# Side-chain swaps in a minibinder against HigB

The target is the endoribonuclease HigB from Pseudomonadota: MIKNFRHKGIERFFKTGVTSGIQAKHAVKLRVQLTALNVAKKPSDMSAPSWKLHPLKGESLKGHWAISVNGNWRLTFKFEGEDVILVDYQDYH

The starting minibinder has 67 residues: SEQARQELLALREDVLGEMAEDLPIFAGKYEREAAGGRHRDARDSLRGFQIFLAAYQQFQEDYRATQ

Predicted complex (target, then binder):
């Protein structure tokens, strides 16, 4: 289950459906991806091929994963046991 | 508004298209892992597919409720 977020706009969208803090054109895909993430217990639960699940690189990002939203936008997260923490939403260039 | 509704319908069709492309890839991965005796991998692949499908079905149910 998702326990916390790094990104306030994606948190507001997850909890309330308000899109003012995200790209509105991502709302449908983010809803599907966040619904899946909220019931995921391990990274492989997020393995839809079009989501391009991959681990993030770097010592400070050990245990963090990313999936593709659209274009360069990523949803990133870490598992803490069977819970999901530090959910973030970023445009990667 | 009507413009917002039409934009939502277009976004919904994009997500449906991605799902349709993902389904045979999921099924093929599961089938190859199971046939190869990689039963833990096959179980993980099936679980990922079930979660993806359930999330999509929940979105479809929510969308119908707003029609």
């Amino acid at each position: 289950m998702i326990k916390n977020f790094r990104h306030k706009g994606i948190e507001r969208f997850f909890k309330t459906g308000v899109t003012s803090g995200i790209q509105a054109k991502h709302a449908v895909k983010l809803r599907v991806q966040l619904t899946a993430l909220n019931v995921a217990k391990k990274p492989s639960d997020m393995s839809a091929p079009s989501w391009k699940l991959h681990p993030l690189k770097g010592e400070s990002l050990k245990g963090h994963w990313a999936i593709s939203v659209n274009g360069n936008w990523r949803l990133t997260f870490k598992f803490e046991g069977e819970d999901v923490i530090l959910v973030d939403y970023q445009d990667y260039h | 508004s009507e413009q917002a509704r039409q934009e939502l319908l277009a976004l919904r069709e994009d997500v449906l298209g991605e799902m349709a492309e993902d389904l045979p890839i999921f099924a093929g991965k599961y089938e190859r892992e199971a046939a190869g005796g990689r039963h833990r991998d096959a179980r993980d692949s099936l679980r990922g597919f079930q979660i993806f499908l359930a999330a999509y079905q929940q979105f479809q149910e929510d969308y119908r409720a707003t029609q």

Two binder helices lie across a largely helical site. The target offers a nonpolar strip of Val28, Val32, Ala36 and Val39, next to a patch formed by Ala48, Pro49 and Trp51. Around these sit its polar residues, including Lys25, Lys29, Lys42, Asp45 and Ser50.

All structures and binding outcomes here are computed, and none is measured. Each design is compared with the baseline, the best sequence up to that point.

## 1. Ala55Leu

Ala55, on the binder's second helix, rests against the target's Val32, Thr35 and Ala36. The predicted interface with leucine is far better than the starting one, and this design becomes the baseline.

Leu55 touches the target's Thr35 and Ala36, while binder Ile51 gives up Ala36 and binder Arg47 reaches target Lys41. The larger aliphatic side chain probably fills space that a methyl group leaves open.

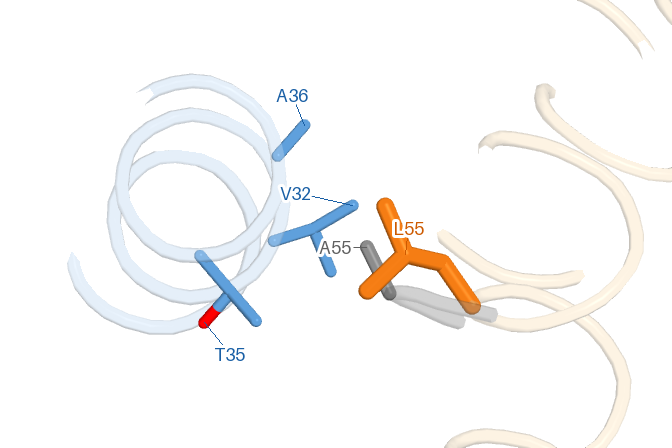
Ala55Leu beside Val32, Thr35 and Ala36, with the old side chain gray, the new one orange and these target residues blue. Each close-up shows one of several predicted models, with close polar atoms joined by dashes; the description keeps to bonds found in a majority of the models.

## 2. Gly48Pro

Gly48, also on the second helix, only grazes the target's Ser44 and Asp45. Proline is a large predicted loss for binding, so glycine stays.

The variant has no reliable pose to inspect. There may be little room for a side chain here, and proline also tends to disrupt a helix because it lacks a backbone NH.

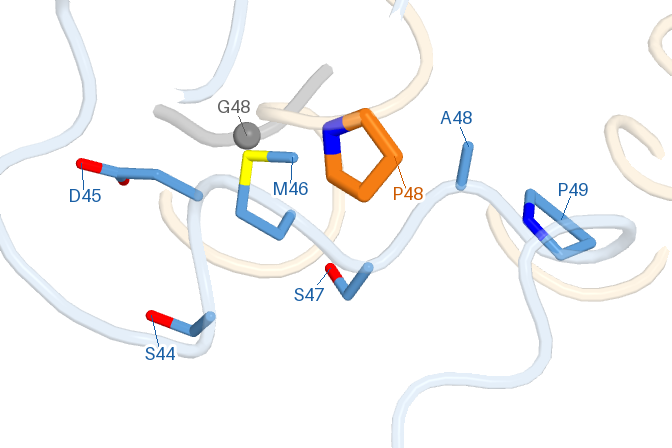
Gly48Pro laid onto the baseline pose, beside target residues Ser44 through Pro49.

## 3. Phe26Met

Phe26, on the binder's first helix, covers the target's Ser47, Ala48 and Pro49. Methionine is expected to benefit binding, and it joins Leu55 in the baseline.

Met26 keeps the target's Ala48 and Pro49 but leaves Ser47, and binder Ile51 regains target Ala36. A flexible nonpolar chain may follow this surface more easily than a rigid ring.

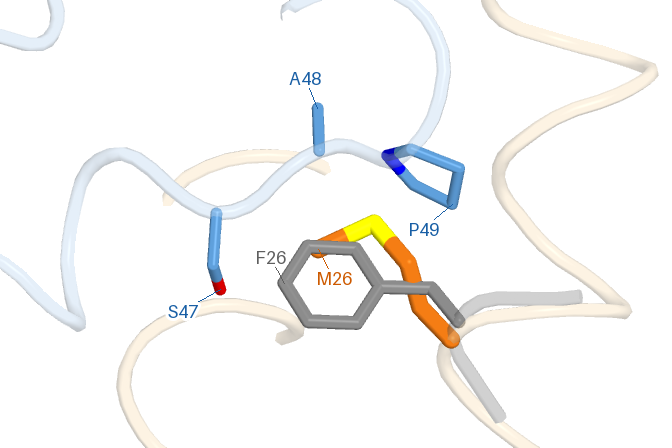
Phe26Met with the target's Ser47, Ala48 and Pro49.

## 4. Leu11Val

In the baseline, Leu11 on the first helix leans on the target's Lys25. According to the prediction, the valine variant binds about as well, and leucine is retained.

Val11 touches the target's Val28 instead, so one modest contact seems to substitute for another.

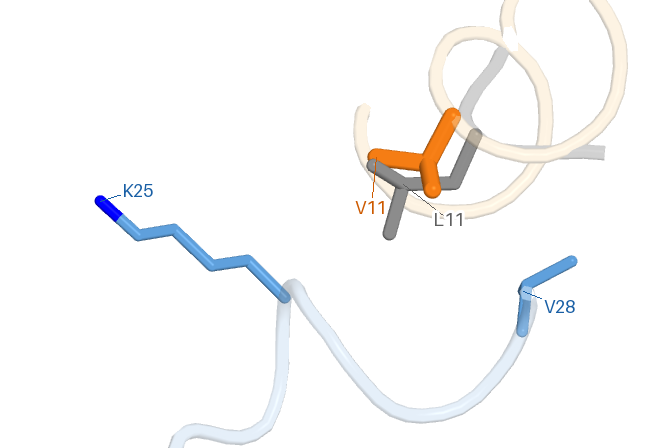
Leu11Val with the target's Lys25 and Val28.

## 5. Met19Arg

Met19, on the first helix, sits against the target's Val32. With arginine, modelled binding deteriorates sharply, and the swap is dropped.

No dependable pose emerges. The likely difficulty is a charged group placed against a nonpolar surface, where it would shed water without compensation.

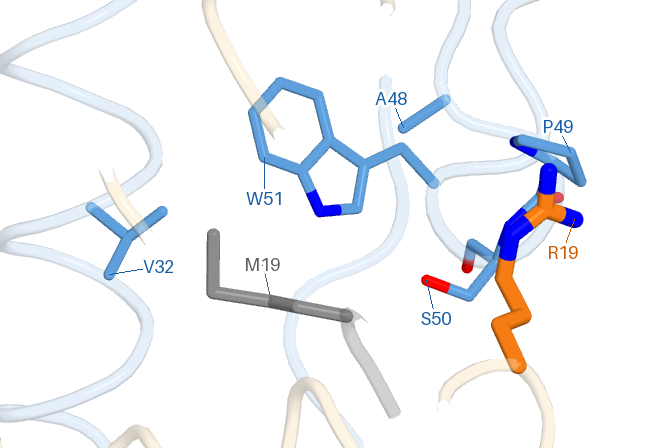
Met19Arg laid onto the baseline pose, near the target's Val32, Ala48 and Trp51.

## 6. Gly48His

Histidine replaces the glycine that skims the target's Ser44 and Asp45. The computed interface is far worse than that of the baseline, which stands.

His48 contacts the target's Asp45 and Ser47 and hydrogen-bonds to the Asp45 backbone. However, binder Met26 loses target Ala48, and binder Arg47 moves from target Lys41 toward the equally positive Lys42. As with proline, the suggestion is that the helix passes too close to accept a bulky residue.

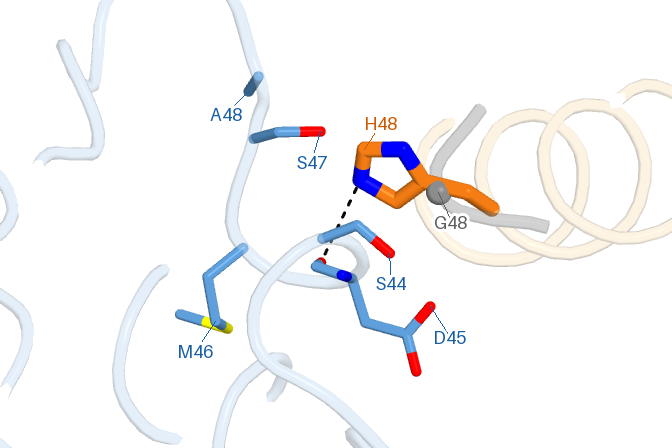
Gly48His with target residues Ser44 through Ala48.

## 7. Ile25Val

Ile25, on the first helix, touches the target's Pro49. Shortening it to valine is roughly neutral for predicted binding, so isoleucine stays.

Val25 still reaches the same proline, which suggests that the extra carbon contributes little.

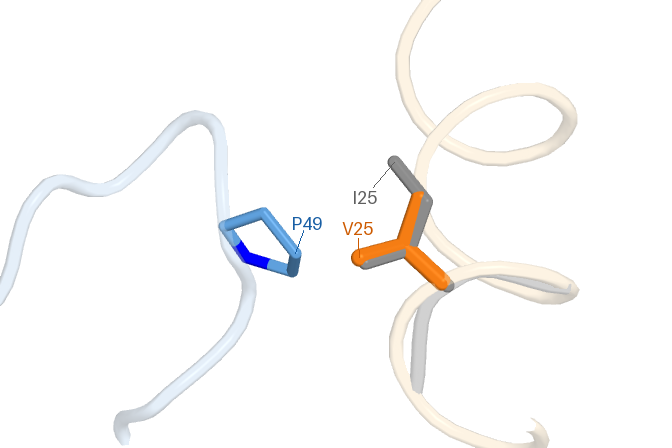
Ile25Val beside the target's Pro49.

## 8. Met26Lys

The binder's Met26 lies over the target's Ala48 and Pro49. Lysine is expected to be highly detrimental to binding and is not kept.

Lys26 retains target Pro49 and hydrogen-bonds to the backbone and side chain of target Ser47, but loses Ala48. Elsewhere, binder Leu11 gains target Val28 and binder Ile51 loses target Ala36. The new hydrogen bonds apparently cannot repay the cost of putting a charge on this nonpolar patch.

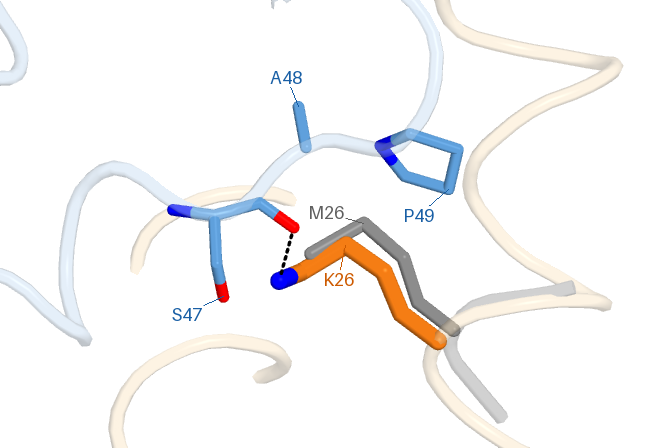
Met26Lys with the target's Ser47, Ala48 and Pro49.

## 9. Met19Thr

Threonine takes the place of the methionine that meets the target's Val32. The prediction has this variant binding far worse than the baseline, so Met19 remains.

The binder cannot be placed with confidence. Threonine is probably too short and polar to replace the methionine contact, and its beta branch is less favorable in a helix.

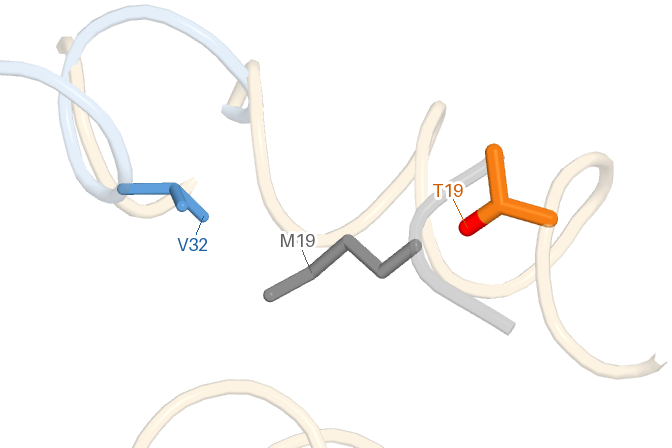
Met19Thr laid onto the baseline pose, beside the target's Val32.

## 10. Met19Trp

The same methionine, facing target Val32, now becomes tryptophan. Relative to the baseline, computed binding falls steeply, and the swap is set aside.

Trp19 still touches that valine, while binder Leu11 gains target Val28 and binder Ile51 loses target Ala36. These contacts hardly explain so large a drop. Taken with arginine and threonine, the result suggests that the position needs a slender shape as well as nonpolar character.

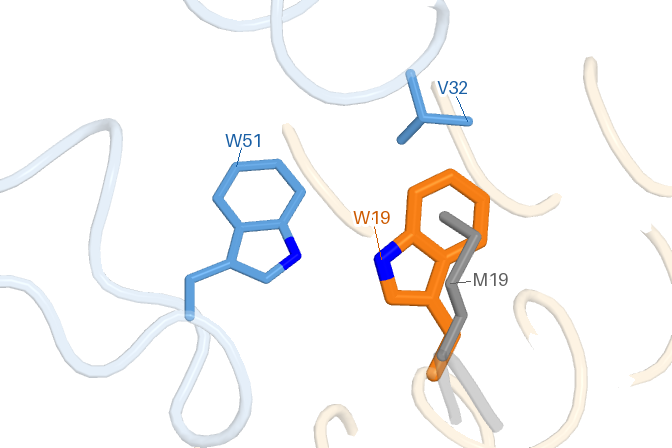
Met19Trp with the target's Val32 and Trp51.

## 11. Asp22Phe

Asp22, on the first helix, contacts the target's Pro49 and Ser50 and hydrogen-bonds to both the backbone and side chain of that serine. The modelled interface with phenylalanine is far worse, and aspartate stays.

The binder shifts, with Phe22 settling against the target's Ala36, Asp45, Ala48 and Trp51. The binder's Val15, Glu18 and Glu21 find new contacts, while its Leu11, Arg12 and Ile25 lose theirs. The missing serine hydrogen bonds probably help hold the first helix in register.

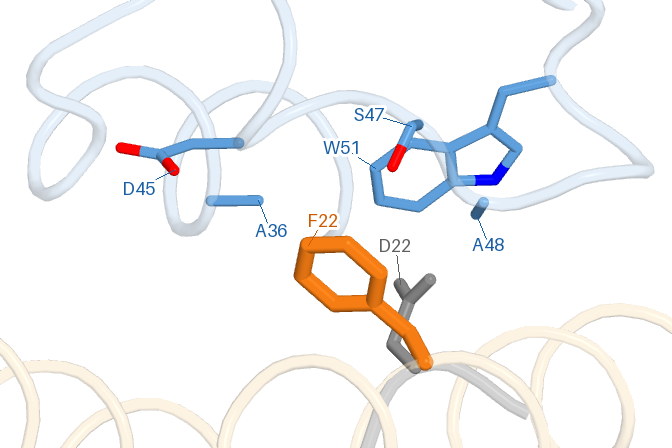
Asp22Phe with the old binder laid onto the new pose, near the target's Ala36, Asp45, Ala48 and Trp51.

## 12. Leu55Phe

The binder's Leu55 rests on the target's Thr35 and Ala36. Phenylalanine is a large loss for predicted binding, so leucine is kept.

The ring meets the target's Arg31, Val32 and Thr35. Neither it nor binder Ile51 now touches target Ala36, and binder Arg47 stops packing against target Lys41. If alanine underfills this space, phenylalanine seems to overfill it.

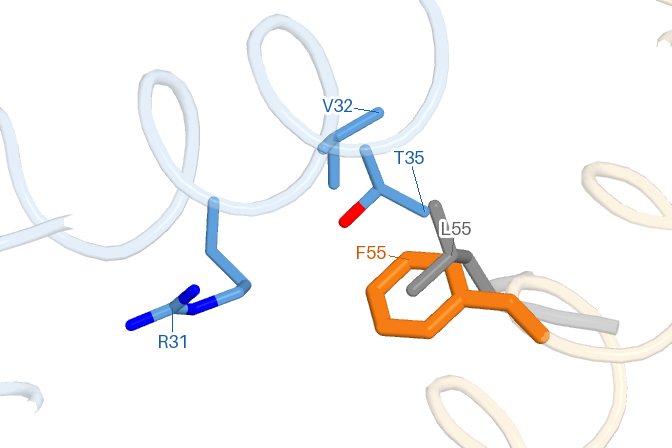
Leu55Phe with the old binder laid onto the new pose, near the target's Arg31, Val32 and Thr35.

## 13. Asp44Lys

Asp44, on the second helix, forms a salt bridge with Lys42 in a target loop. Reversing the charge is expected to harm binding greatly relative to this baseline, and aspartate remains.

Lys44 only brushes the target's Ser44. Losing the bridge with almost no contact in exchange may account for the drop in this design.

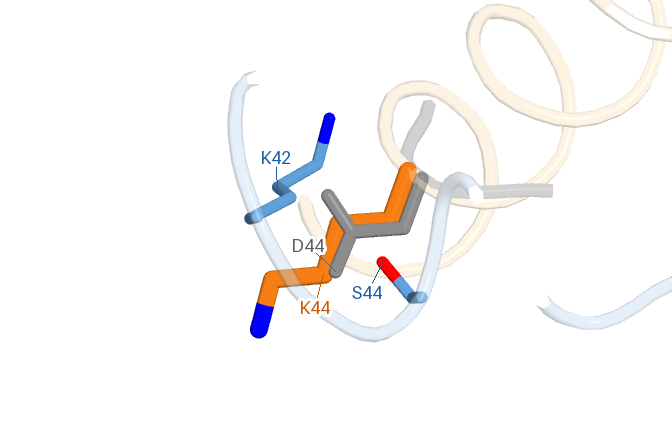
Asp44Lys with the target's Lys42 and Ser44.

## 14. Phe59Leu

Phe59, farther along the second helix, contacts the target's Val28 and Val32. According to the prediction, the leucine variant binds better, and the baseline now carries Phe26Met/Ala55Leu/Phe59Leu.

Leu59 touches only target Val28, while binder Leu55, one turn away, picks up target Val32. Removing the ring plausibly lets the two leucines share the nonpolar strip more comfortably.

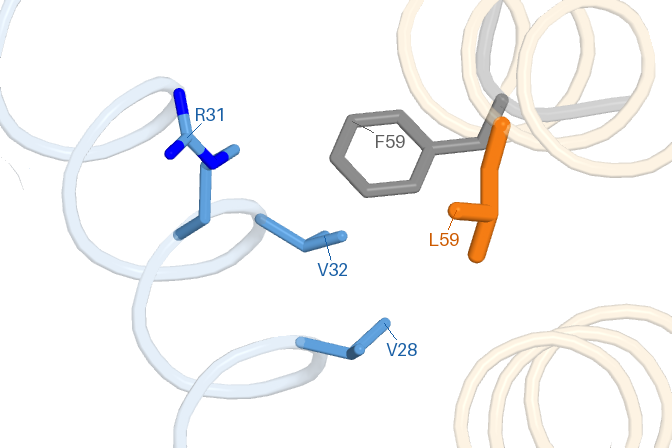
Phe59Leu with the target's Val28, Arg31 and Val32.

## 15. Asp22Tyr

Tyrosine replaces the aspartate that touches target Pro49 and hydrogen-bonds to target Ser50. Modelled binding deteriorates severely, leaving the baseline as it is.

The pose shifts much as it does with phenylalanine. Tyr22 lies against the target's Ala36, Asp45, Ala48 and Trp51 and hydrogen-bonds to the Asp45 backbone, but the binder's Ile25 and Met26 both come off target Pro49. Either ring appears to gain its own contacts at the expense of the helix's placement.

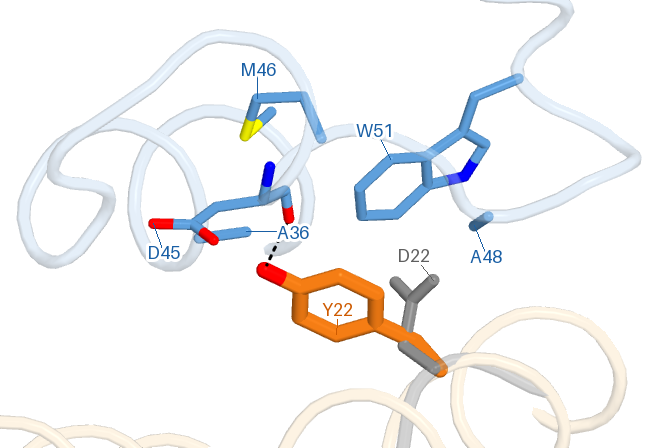
Asp22Tyr with the old binder laid onto the new pose, near the target's Ala36, Asp45, Ala48 and Trp51.

## 16. Ile25Val

With Leu59 in place, binder Ile25 still meets the target's Pro49. The predicted interface with valine is about equal to the baseline's, and the swap is not carried forward.

The proline contact survives again, so either branched side chain seems sufficient.

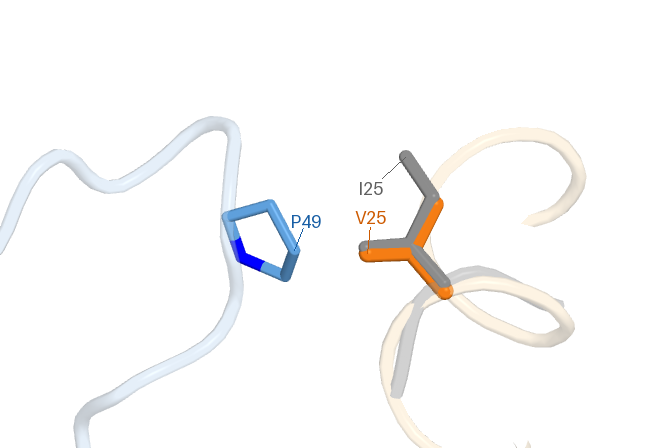
Ile25Val next to the target's Pro49.

## 17. Asp44Lys

This charge reversal is now made in the Leu59 baseline, where Asp44 still pairs with the target's Lys42. It is computed to be roughly binding-neutral, and aspartate stays.

Here Lys44 packs against target Lys42, although binder Arg47 also comes near that positive charge. The packing may offset the lost bridge, but the contacts do not clearly explain the contrast with design 13. A swap's effect can depend on the sequence around it.

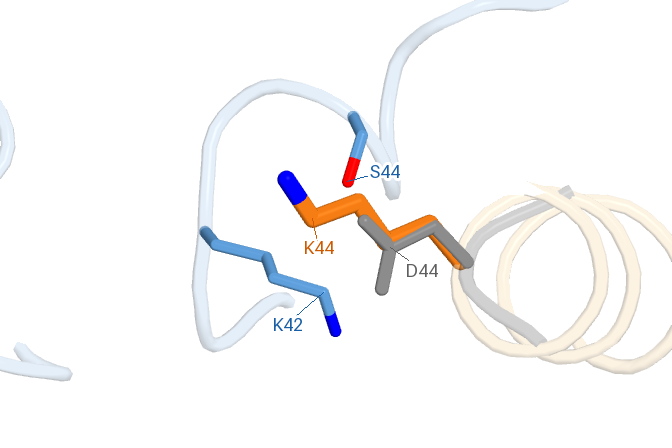
Asp44Lys beside the target's Lys42 and Ser44.

## 18. Leu11Gln

Binder Leu11 now touches both Lys25 and Val28 of the target. Glutamine is expected to be about neutral for binding, so leucine remains.

Gln11 keeps both contacts and adds hydrogen bonds to the backbone of the target's Ala24 and Val28. Together with the valine result, this points to a tolerant position at the rim.

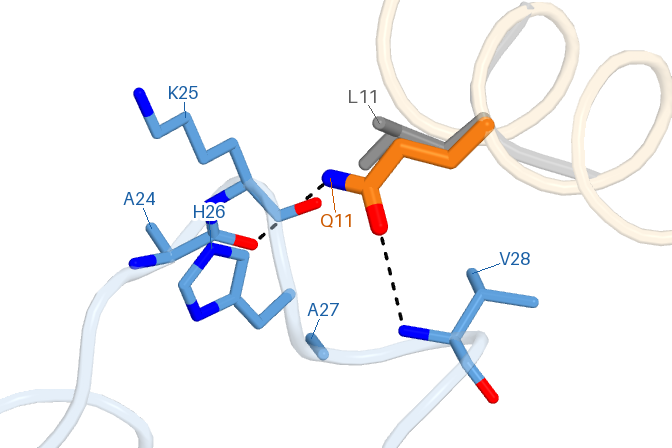
Leu11Gln with target residues Ala24 through Val28.

## 19. Glu18Asp

Glu18, on the first helix, makes a salt bridge with the target's Lys29. With aspartate, predicted binding is essentially unchanged, and the baseline holds.

The shorter side chain has no persistent contact with the target, so this bridge probably adds little, as is common for ion pairs exposed to water.

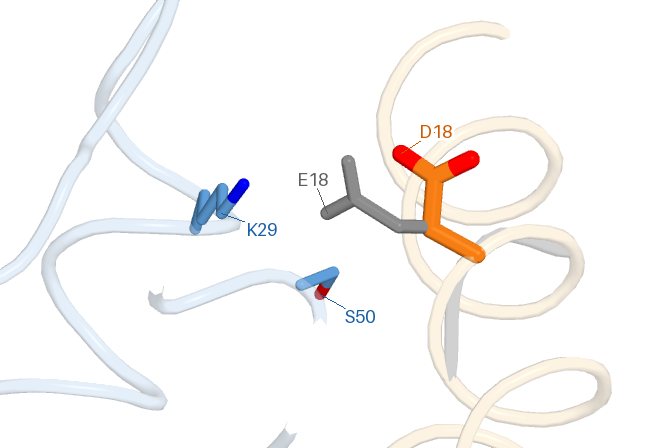
Glu18Asp with the target's Lys29 and Ser50.

## What HigB wants from a binder

The best design is Phe26Met/Ala55Leu/Phe59Leu, which has a confidently modelled interface and is predicted to bind far better than the start.

Its sequence is: SEQARQELLALREDVLGEMAEDLPIMAGKYEREAAGGRHRDARDSLRGFQIFLALYQQLQEDYRATQ

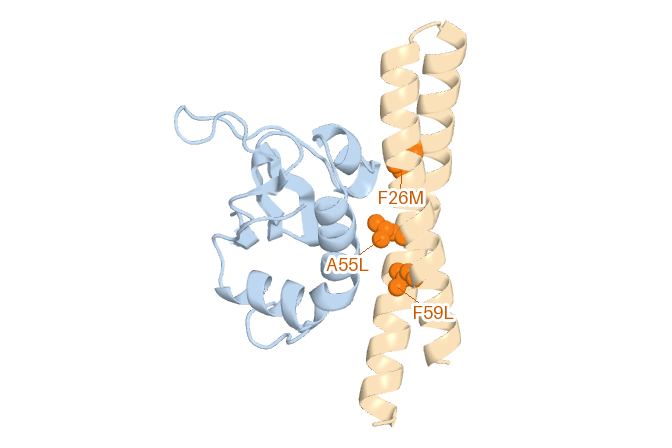
The final complex, with the target pale blue, the binder pale orange and the side chains that differ from the start as orange spheres.

The predictions favor medium-sized nonpolar side chains at the center of the interface. The binder's Leu55, which brings the largest gain, joins Leu59 and Met19 on the target strip from Val28 to Ala36, and binder Met26 covers target Ala48 and Pro49. The aromatic residues tried at all four positions fare worse, as do positive charges at 19 and 26, threonine at 19 and alanine at 55.

They also favor Asp22, hydrogen-bonded to target Ser50, over an aromatic ring, and Gly48 over proline or histidine. The binder's Val15, Ile51 and Phe52 supply further nonpolar contacts and its Arg47 pairs with target Asp45, but these positions are never varied, so their preferences remain open.

The rim allows more freedom, with valine or glutamine at binder position 11, aspartate at 18 and valine at 25 all leaving predicted binding about the same. Aspartate is the safer choice at 44, opposite target Lys42, since lysine there is computed to be neutral in one setting and very costly in another.